# Mutating a minibinder against Streptococcus ATP synthase subunit delta

The target was ATP synthase subunit delta from Streptococcus.

Target sequence: MDRKTQALVEQYADSLSQVALEKGLVSEIQEELSTYLTVFKETQLSAYLSSLALAREDKVSLVRNLEEFSSHYLKNFFEVILLNERERLIEPIFQAVSDKLVQATREFPVTVTTTVPLTQEQKERILKLSHQKFEINAQDIIEDFDDSIIGGFVLKANNKIIDTSIRSQLQQLKNNLK

Starting binder: SRLERLEQAFTKVQVVYMIRAITYFLKGGGGGRRAARVLRRLRYFPEKFEAARTLDEKERVIEEAAQ

Here is the predicted structure of the unmutated complex.
């Protein structure tokens, strides 16, 4: 793929990636893209969209068939691509968005609040848990120490919290007794 | 030319199969088996069309694919 084409792909991919991040739709967009990338792979649809043998109206029909099953944001994105006659680039654009969203989730470090320093083994388990529960690929942990939690840990990332602290459990017990 | 017209006709048939495959794939469920069936036809007929040595043979491939 030449430099001019790659720059177009990156421009479109940045646009959709930014929407997904700003609207808090990363997980939803990732799922849609995974499905569409599978469709492109199984049907060889990119070859059809790049074909000079296909009339413009047929290419539009193919893309609008995909669009029928997509979210509002992705529908709008498809229509922008059609307007600019860039449908041949949909597959590389979607791959680039998928890659950018994976990388962006790695930029969310996990903050861990404990009463004692974490061992390396504990850090590895915390990263694994954060990947499963927070839908991120964090590589860094920010340790924070707070004796007021008494014990356990509090994980924070991507505007999500898992609080297993003894303080929280005691508060829940108090609330349930009222 | 006749070849160009036959290529255009074949392309129209293949677009129909593509739309069916996409629809079945995205709807899920039993569509998975239906998608696989349509995908096999989508891959089979281009090879047959290319391998046909005469324009009459290519036309027959189009007719078979349209079934």
């Amino acid at each position: 793929m030449d430099r001019k084409t790659q720059a177009l792909v990156e421009q479109y991919a940045d646009s959709l990636s930014q929407v997904a991040l700003e609207k808090g739709l990363v997980s939803e967009i990732q799922e849609e893209l995974s499905t569409y990338l599978t469709v492109f792979k199984e049907t060889q649809l990119s070859a059809y969209l790049s074909s000079l043998a296909l009339a413009r109206e047929d290419k539009v029909s193919l893309v609008r068939n995909l669009e029928e099953f997509s979210s509002h944001y992705l529908k709008n994105f498809f229509e922008v691509i059609l307007l600019n006659e860039r449908e041949r680039l949909i597959e590389p654009i979607f791959q680039a968005v998928s890659d950018k969203l994976v990388q962006a989730t790695r930029e969310f470090p996990v903050t861990v609040t404990t009463t004692v320093p974490l061992t390396q083994e504990q850090k590895e388990r915390i990263l694994k848990l954060s990947h499963q529960k927070f839908e991120i690929n964090a590589q860094d942990i920010i340790e924070d120490f707070d004796d007021s939690i008494i014990g356990g840990f509090v994980l924070k990332a991507n505007n999500k919290i898992i609080d297993t602290s003894i303080r929280s459990q005691l508060q829940q017990l108090k609330n349930n007794l009222k | 030319s006749r070849l160009e017209r036959l290529e255009q006709a074949f392309t129209k048939v293949q677009v129909v199969y593509m739309i069916r495959a996409i629809t079945y794939f995205l709807k899920g469920g039993g569509g998975g088996r239906r998608a696989a069936r349509v995908l096999r036809r989508l891959r089979y007929f281009p090879e047959k069309f290319e391998a046909a040595r005469t324009l009459d043979e290519k036309e027959r491939v189009i007719e078979e694919a349209a079934q």

All structures and binding outcomes here were predicted by computer, not measured.

## 1. Leu39→Gln and Arg43→Gln

On the binder's second helix, Leu39 rested against target Glu42 and Thr43, while Arg43 hydrogen-bonded to that glutamate's backbone. Changing both to glutamine left predicted affinity about the same, so the starting sequence remained the working design.

Gln39 hydrogen-bonded to target Glu42, and Gln43 found no lasting partner. Neither original side chain seemed essential.

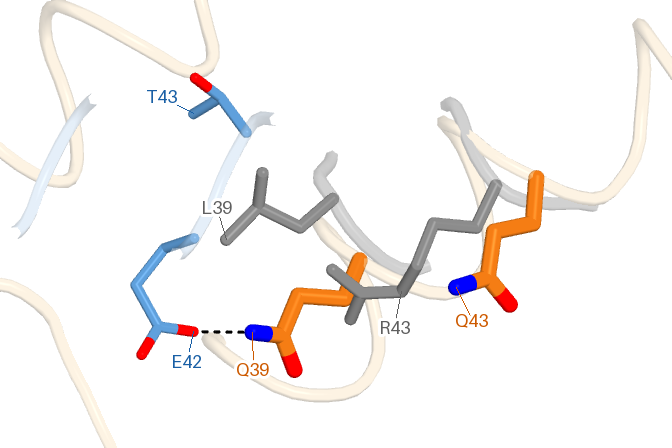
Leu39→Gln and Arg43→Gln beside target Glu42 and Thr43, with old side chains gray, new ones orange and target residues blue. Only one of the repeated predictions is pictured each time, with dashes for its possible hydrogen bonds; only those that persist from model to model count as bonds in the text.

## 2. Ile22→Leu and Leu42→Tyr

Binder Ile22, on the first helix, packed against target Leu45, Asn65 and Leu66. Binder Leu42, on the second, only grazed target Thr43 and Tyr48. The double mutant was a poorer predicted binder and was dropped.

Leu22 kept both target leucines but lost Asn65, and Tyr42 made no stable contact. Either the altered branching or the bulky ring could have been responsible.

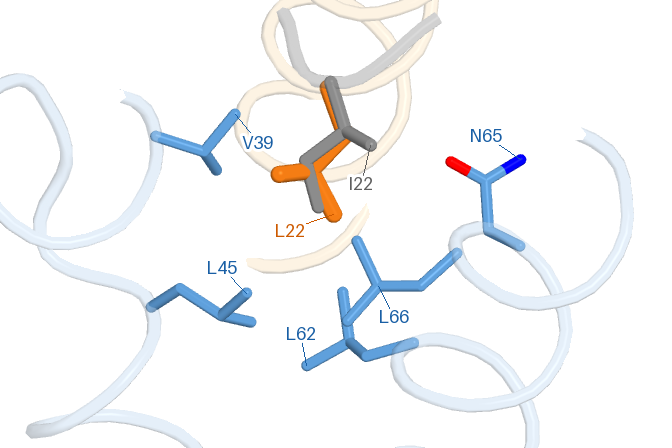
Ile22→Leu among target Val39, Leu45, Leu62, Asn65 and Leu66.

## 3. Phe25→Asn and Leu26→Arg

Late in the binder's first helix, Phe25 covered target Thr38 and Val39, and Leu26 sat against target Tyr36, Val39 and Phe69. Replacing both brought a large predicted loss, and neither mutation was kept.

The mutant could not be placed reliably on the target. Polar and charged groups probably suited this largely hydrophobic patch badly, though their effects were not separated.

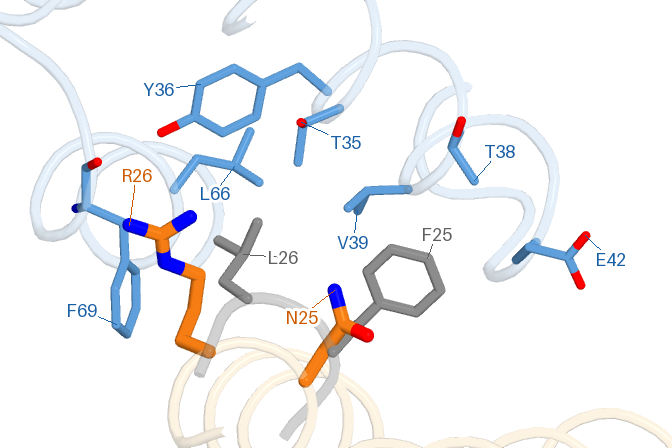
Phe25→Asn and Leu26→Arg, laid onto the working design's pose, near target Tyr36, Thr38, Val39 and Phe69.

## 4. Thr23→Arg and Leu26→Arg

Arginine again replaced binder Leu26 at that patch, and also replaced Thr23, which hydrogen-bonded to target Asn65. Predicted affinity was far lower, and the mutant was discarded.

No trustworthy binding arrangement emerged here either. The shared Leu26→Arg was the natural suspect, since burying a charge among nonpolar groups is costly, but it was never tested alone.

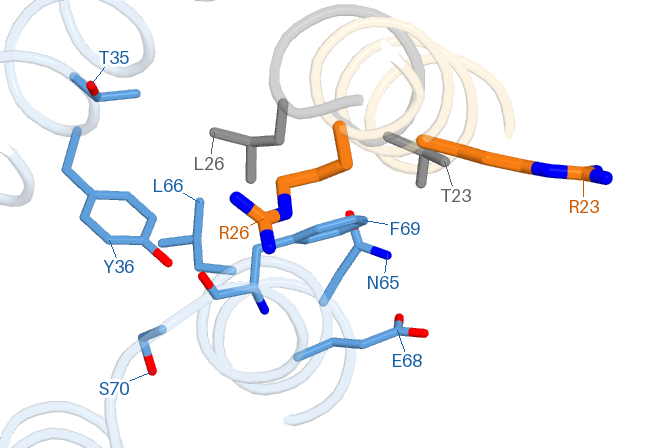
Thr23→Arg and Leu26→Arg, laid onto the working design's pose, near target Tyr36, Asn65, Leu66 and Phe69.

## 5. Ile19→Asn

Ile19, on the binder's first helix, leaned on target Leu62. With asparagine there, the modelled interaction got stronger, and this became the working design.

Asn19 packed against target Asn65 and hydrogen-bonded to it through both side chain and backbone. Binder Phe25 also picked up target Glu42 and Thr43. An amide can both donate and accept hydrogen bonds, so it likely matched the neighboring target asparagine better than a hydrocarbon did.

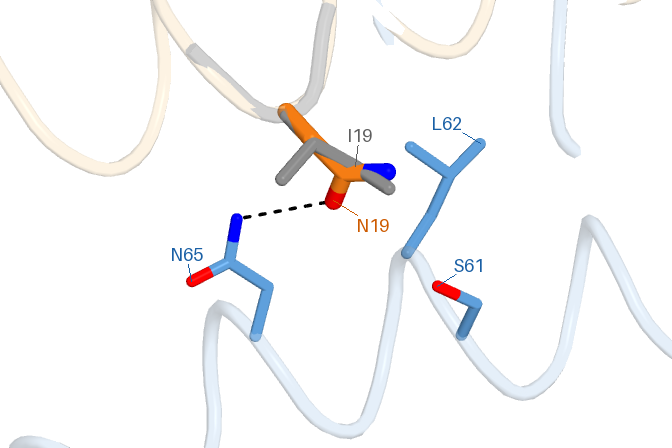
Ile19→Asn beside target Ser61, Leu62 and Asn65.

## 6. Asn19→Thr

Next, binder Asn19, bonded to target Asn65, became threonine. Predicted binding hardly moved, so asparagine stayed.

Thr19 retained only the backbone hydrogen bond to target Asn65. This suggested that the amide itself was dispensable, and that a small polar residue allowing the backbone bond was enough.

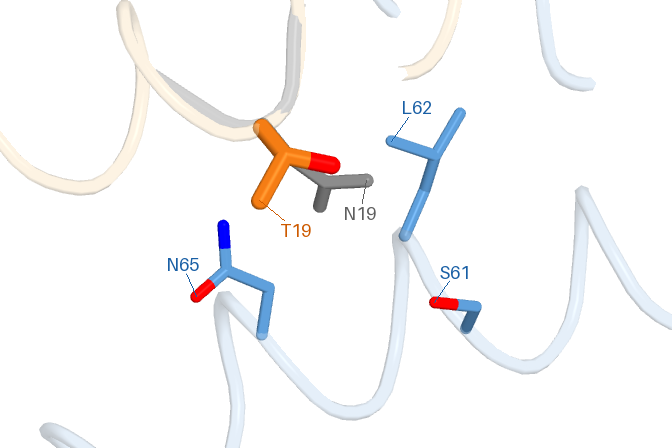
Asn19→Thr beside target Ser61, Leu62 and Asn65.

## 7. Ala21→Val

Ala21, on the binder's first helix, lay just within reach of target Thr43. Valine made no clear difference to predicted affinity and was not adopted.

Val21 packed against target Thr43, but binder Phe25 lost its contact with that residue, so the changes may have cancelled out.

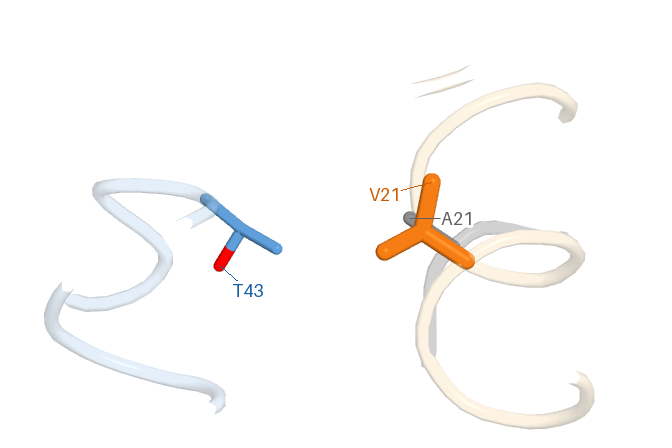
Ala21→Val next to target Thr43.

## 8. Lys12→Gln

Lys12, earlier on the same binder helix, formed salt bridges with target Glu57 and Asp58. The glutamine mutant was a comparable predicted binder, and lysine was retained.

Gln12 hydrogen-bonded to target Asp58. A neutral polar partner apparently sufficed, perhaps because salt bridges often add little where water competes for the charges.

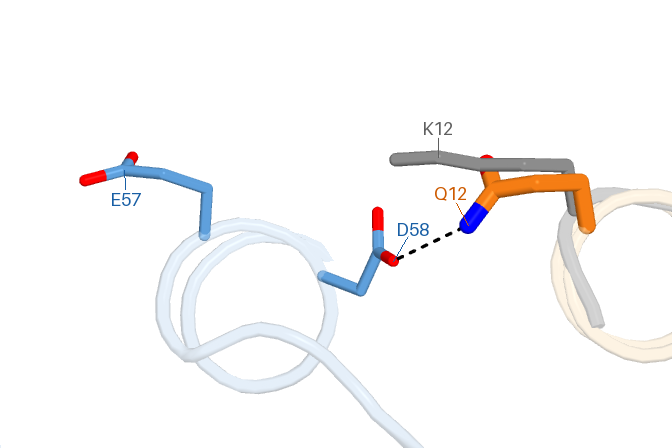
Lys12→Gln facing target Glu57 and Asp58.

## 9. Thr11→Leu and Met18→Leu

On the binder's first helix, Thr11 touched Leu54 in a target loop, while Met18 reached target Thr43, Leu45, Tyr48 and Leu62. Leucine at both positions gave a predicted gain, and both mutations joined the working design.

Leu11 packed against target Ala53, whose backbone now hydrogen-bonded to binder Gln8. Leu18 kept target Leu45, Tyr48 and Leu62. More nonpolar surface at the loop could have helped, as could a side chain less flexible than methionine, but the credit belonged to the pair.

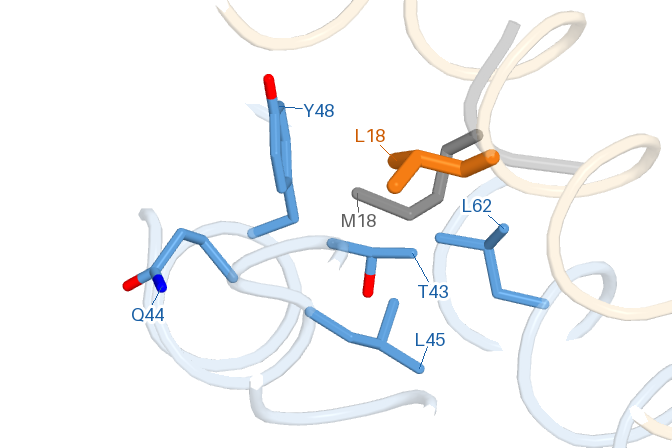
Met18→Leu among target Thr43, Gln44, Leu45, Tyr48 and Leu62.

## 10. Lys48→Arg

Lys48, on the binder's second helix, had no persistent contact with the target. Swapping in arginine left the modelled interaction essentially unchanged, so the working design stood.

Arg48 found no partner either, as might be expected for a conservative swap away from the interface.

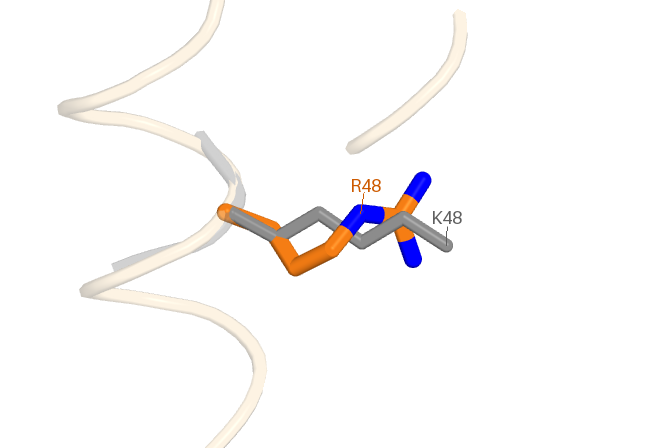
Lys48→Arg, with no target residue near enough to draw.

## 11. Leu11→Phe and Asn19→Gly

Binder Leu11 lay against target Ala53, and binder Asn19 hydrogen-bonded to target Asn65. Together, phenylalanine and glycine were predicted to impair binding severely and were rejected.

Phe11 reached target Tyr48 as well as Ala53, but binder Gln8 lost its bond to the loop. Gly19 only brushed target Leu62 and Asn65. Glycine, which tends to destabilize helices and here gave up the hydrogen bonds, was a plausible cause, though the larger ring may have contributed.

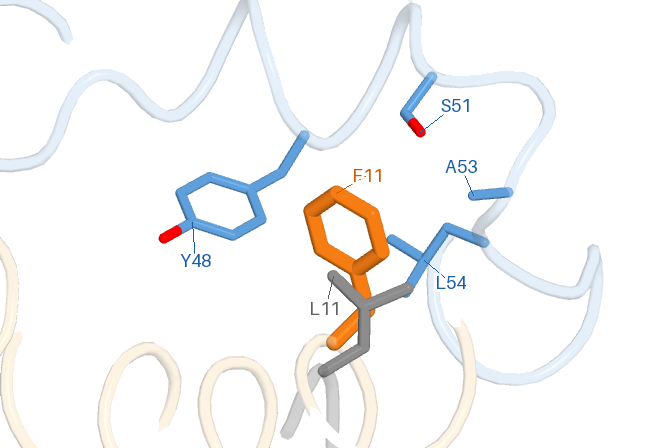
Leu11→Phe near target Tyr48, Ser51, Ala53 and Leu54.

## 12. Lys12→Ile and Leu42→Tyr

In the working design, Lys12 formed a salt bridge with target Asp58, and Leu42 touched target Thr43. Mutating both made the modelled interaction much weaker, so neither change went forward.

Ile12 had no stable contact. Tyr42 packed against target Thr43 and Tyr48 and hydrogen-bonded to the latter, while binder Gln14 lost its own bond to that tyrosine. Depriving the target aspartate of a polar partner may have hurt, as may displacing Gln14. Both mutants containing Tyr42 fared worse, but neither isolated it.

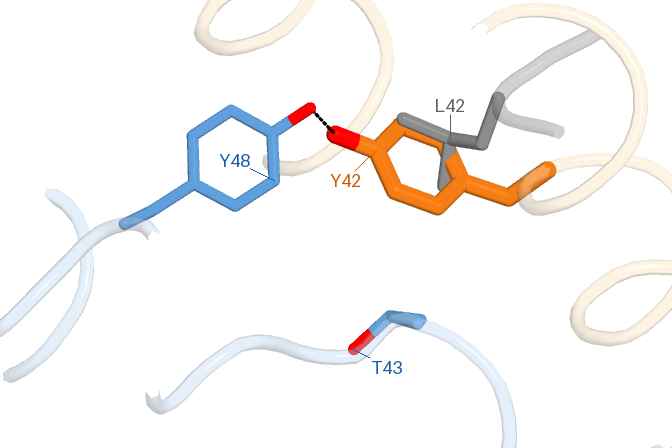
Leu42→Tyr beside target Thr43 and Tyr48.

## 13. Leu11→Gln

Binder Leu11, resting on target Ala53, was now changed alone. Predicted affinity was lower with glutamine, and leucine stayed.

Gln11 merely skimmed target Tyr48, Ala53 and Leu54, and binder Gln8 lost its hydrogen bond to the loop. Since glutamine is close to leucine in size, the result pointed to a need for nonpolar packing here.

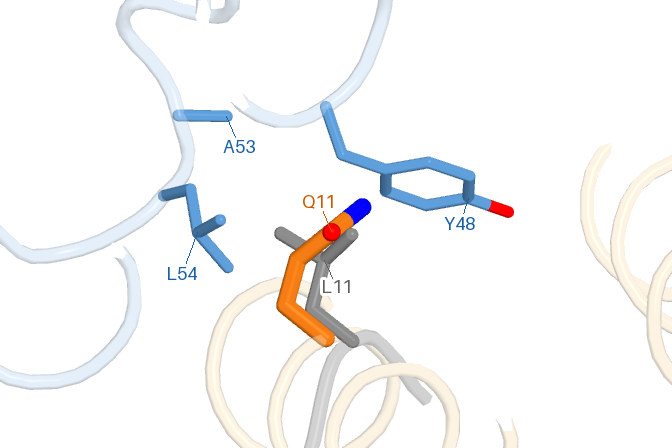
Leu11→Gln near target Tyr48, Ala53 and Leu54.

## 14. Gln8→Arg

Gln8, early in the binder's first helix, hydrogen-bonded to the backbone of target Ala53. Arginine was about neutral for predicted binding and was not kept.

Arg8 made only glancing contact with that alanine. The hydrogen bond therefore seemed to be worth little, and its loss probably did not explain mutants 11 and 13.

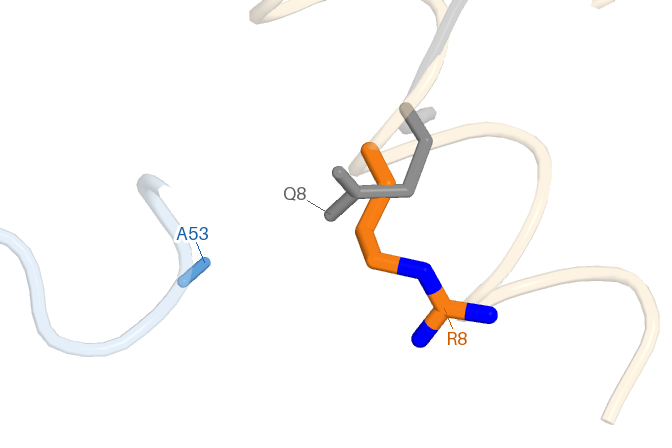
Gln8→Arg next to target Ala53.

## 15. Pro46→Ile

Pro46, in the binder's second helix, had only marginal contact with target Tyr48. Isoleucine was predicted to improve binding and entered the working design.

Ile46 scarcely reached that tyrosine either, so direct contacts did not explain the gain. Elsewhere, binder Val15 and Asn19 gained packing against target Leu62 and Asn65 respectively, while some other contacts disappeared. Removing a proline may have let the helices settle differently.

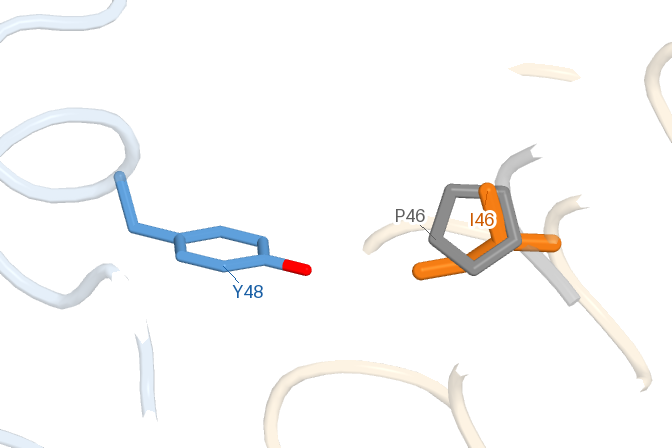
Pro46→Ile near target Tyr48.

## 16. Val15→Asn

Val15, midway along the binder's first helix, nestled against target Asp58 and Leu62. Asparagine produced a far poorer predicted binder, which was set aside.

Asn15 gave up that packing and hydrogen-bonded to target Tyr48. Meanwhile, binder Gln14 lost its bond to that tyrosine, and binder Asn19 lost its bond to target Ser61. The new polar contact apparently could not replace a compact hydrophobic fit.

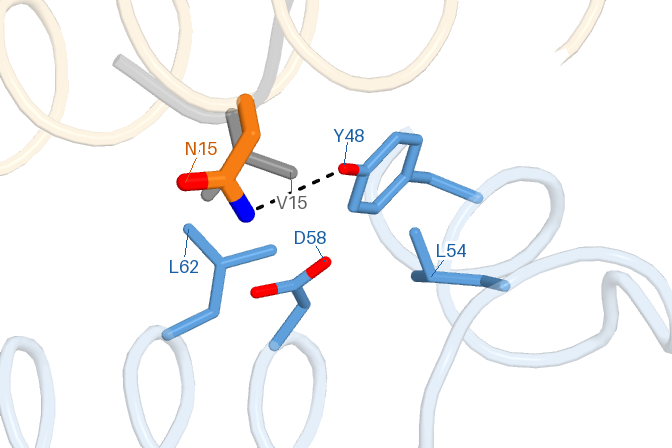
Val15→Asn among target Tyr48, Leu54, Asp58 and Leu62.

## 17. Leu18→Glu

Binder Leu18 sat against target Tyr48 and Leu62. Glutamate caused a large predicted loss, and leucine was retained.

Glu18 kept those contacts and added hydrogen bonds to target Thr43 and the backbone of Gln44 and Leu45, while binder Ile22 traded target Asn65 and Leu66 for Val39 and Leu45. Stripping water from a carboxylate in this hydrophobic site probably cost more than the new bonds returned.

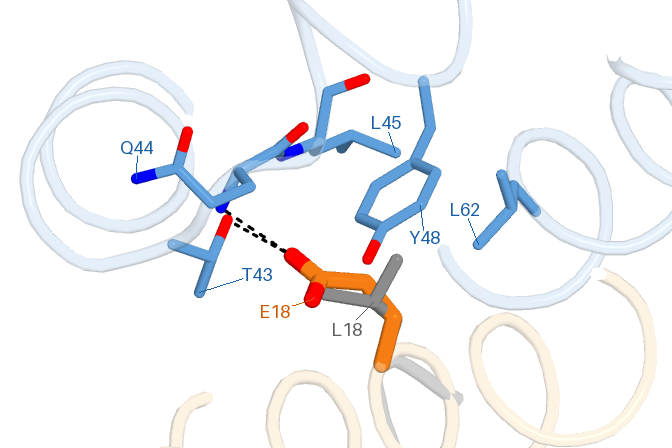
Leu18→Glu among target Thr43, Gln44, Leu45, Tyr48 and Leu62.

## 18. Leu18→Ile and Leu39→Tyr

Binder Leu18 contacted target Tyr48 and Leu62, and binder Leu39 contacted target Glu42 and Thr43. With isoleucine and tyrosine in their places, the modelled interaction got weaker, and the working design stood.

Ile18 kept the same partners, whereas Tyr39 held only target Thr43. The ring may have fitted poorly, or isoleucine's branching may have packed less well. The contacts did not settle which.

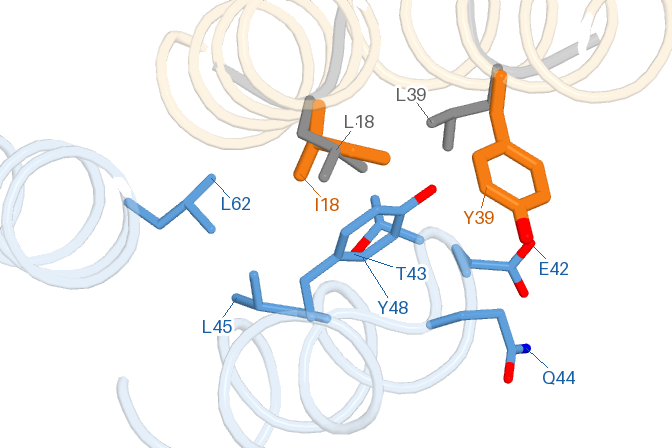
Leu18→Ile and Leu39→Tyr near target Glu42, Thr43, Tyr48 and Leu62.

## What this target wants from a binder

The best design overall was mutant 15, carrying Thr11→Leu, Met18→Leu, Ile19→Asn and Pro46→Ile. It was a far better predicted binder than the start, with a confidently modelled interface.

Final binder: SRLERLEQAFLKVQVVYLNRAITYFLKGGGGGRRAARVLRRLRYFIEKFEAARTLDEKERVIEEAAQ

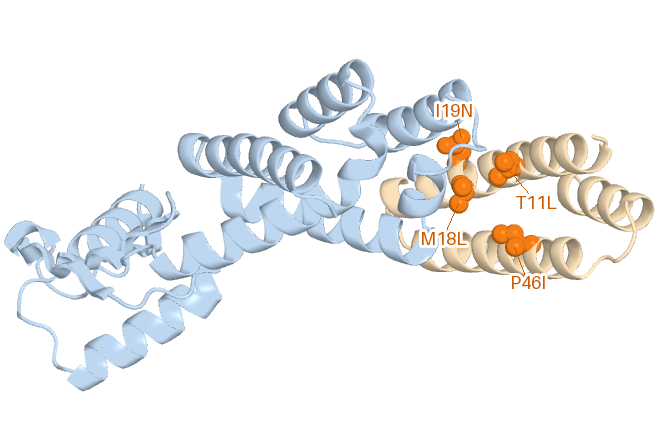
The final complex, with the target pale blue, the binder pale orange and side chains that differ from the start as orange spheres.

The predictions favored a hydrophobic stripe along the binder's first helix. Leu11 met target Ala53 and Leu54, Val15 and Leu18 shared target Leu62, and Ile22 lay on target Asn65 and Leu66. Moderately sized aliphatic side chains seemed to suit these positions. Farther along, binder Phe25 and Leu26 covered the patch around target Tyr36, Val39 and Phe69.

Beside that stripe, the predictions favored polar binder residues: asparagine or threonine at 19 for target Asn65, and lysine or glutamine at 12 for target Asp58. Binder Gln14 and Thr23 hydrogen-bonded to target Tyr48 and Asn65 respectively, though neither was tested alone. On the second helix, isoleucine was preferred to proline at 46. Binder positions 8, 21 and 48 tolerated the swaps tried, and 39 and 43 accepted glutamine together.

The clearest things to avoid were polar or charged side chains at binder positions 11, 15 and 18, even when they formed new hydrogen bonds. Evidence from double mutants alone also argued against arginine at 26, glycine at 19, isoleucine at 12, and aromatic rings at 11, 39 or 42.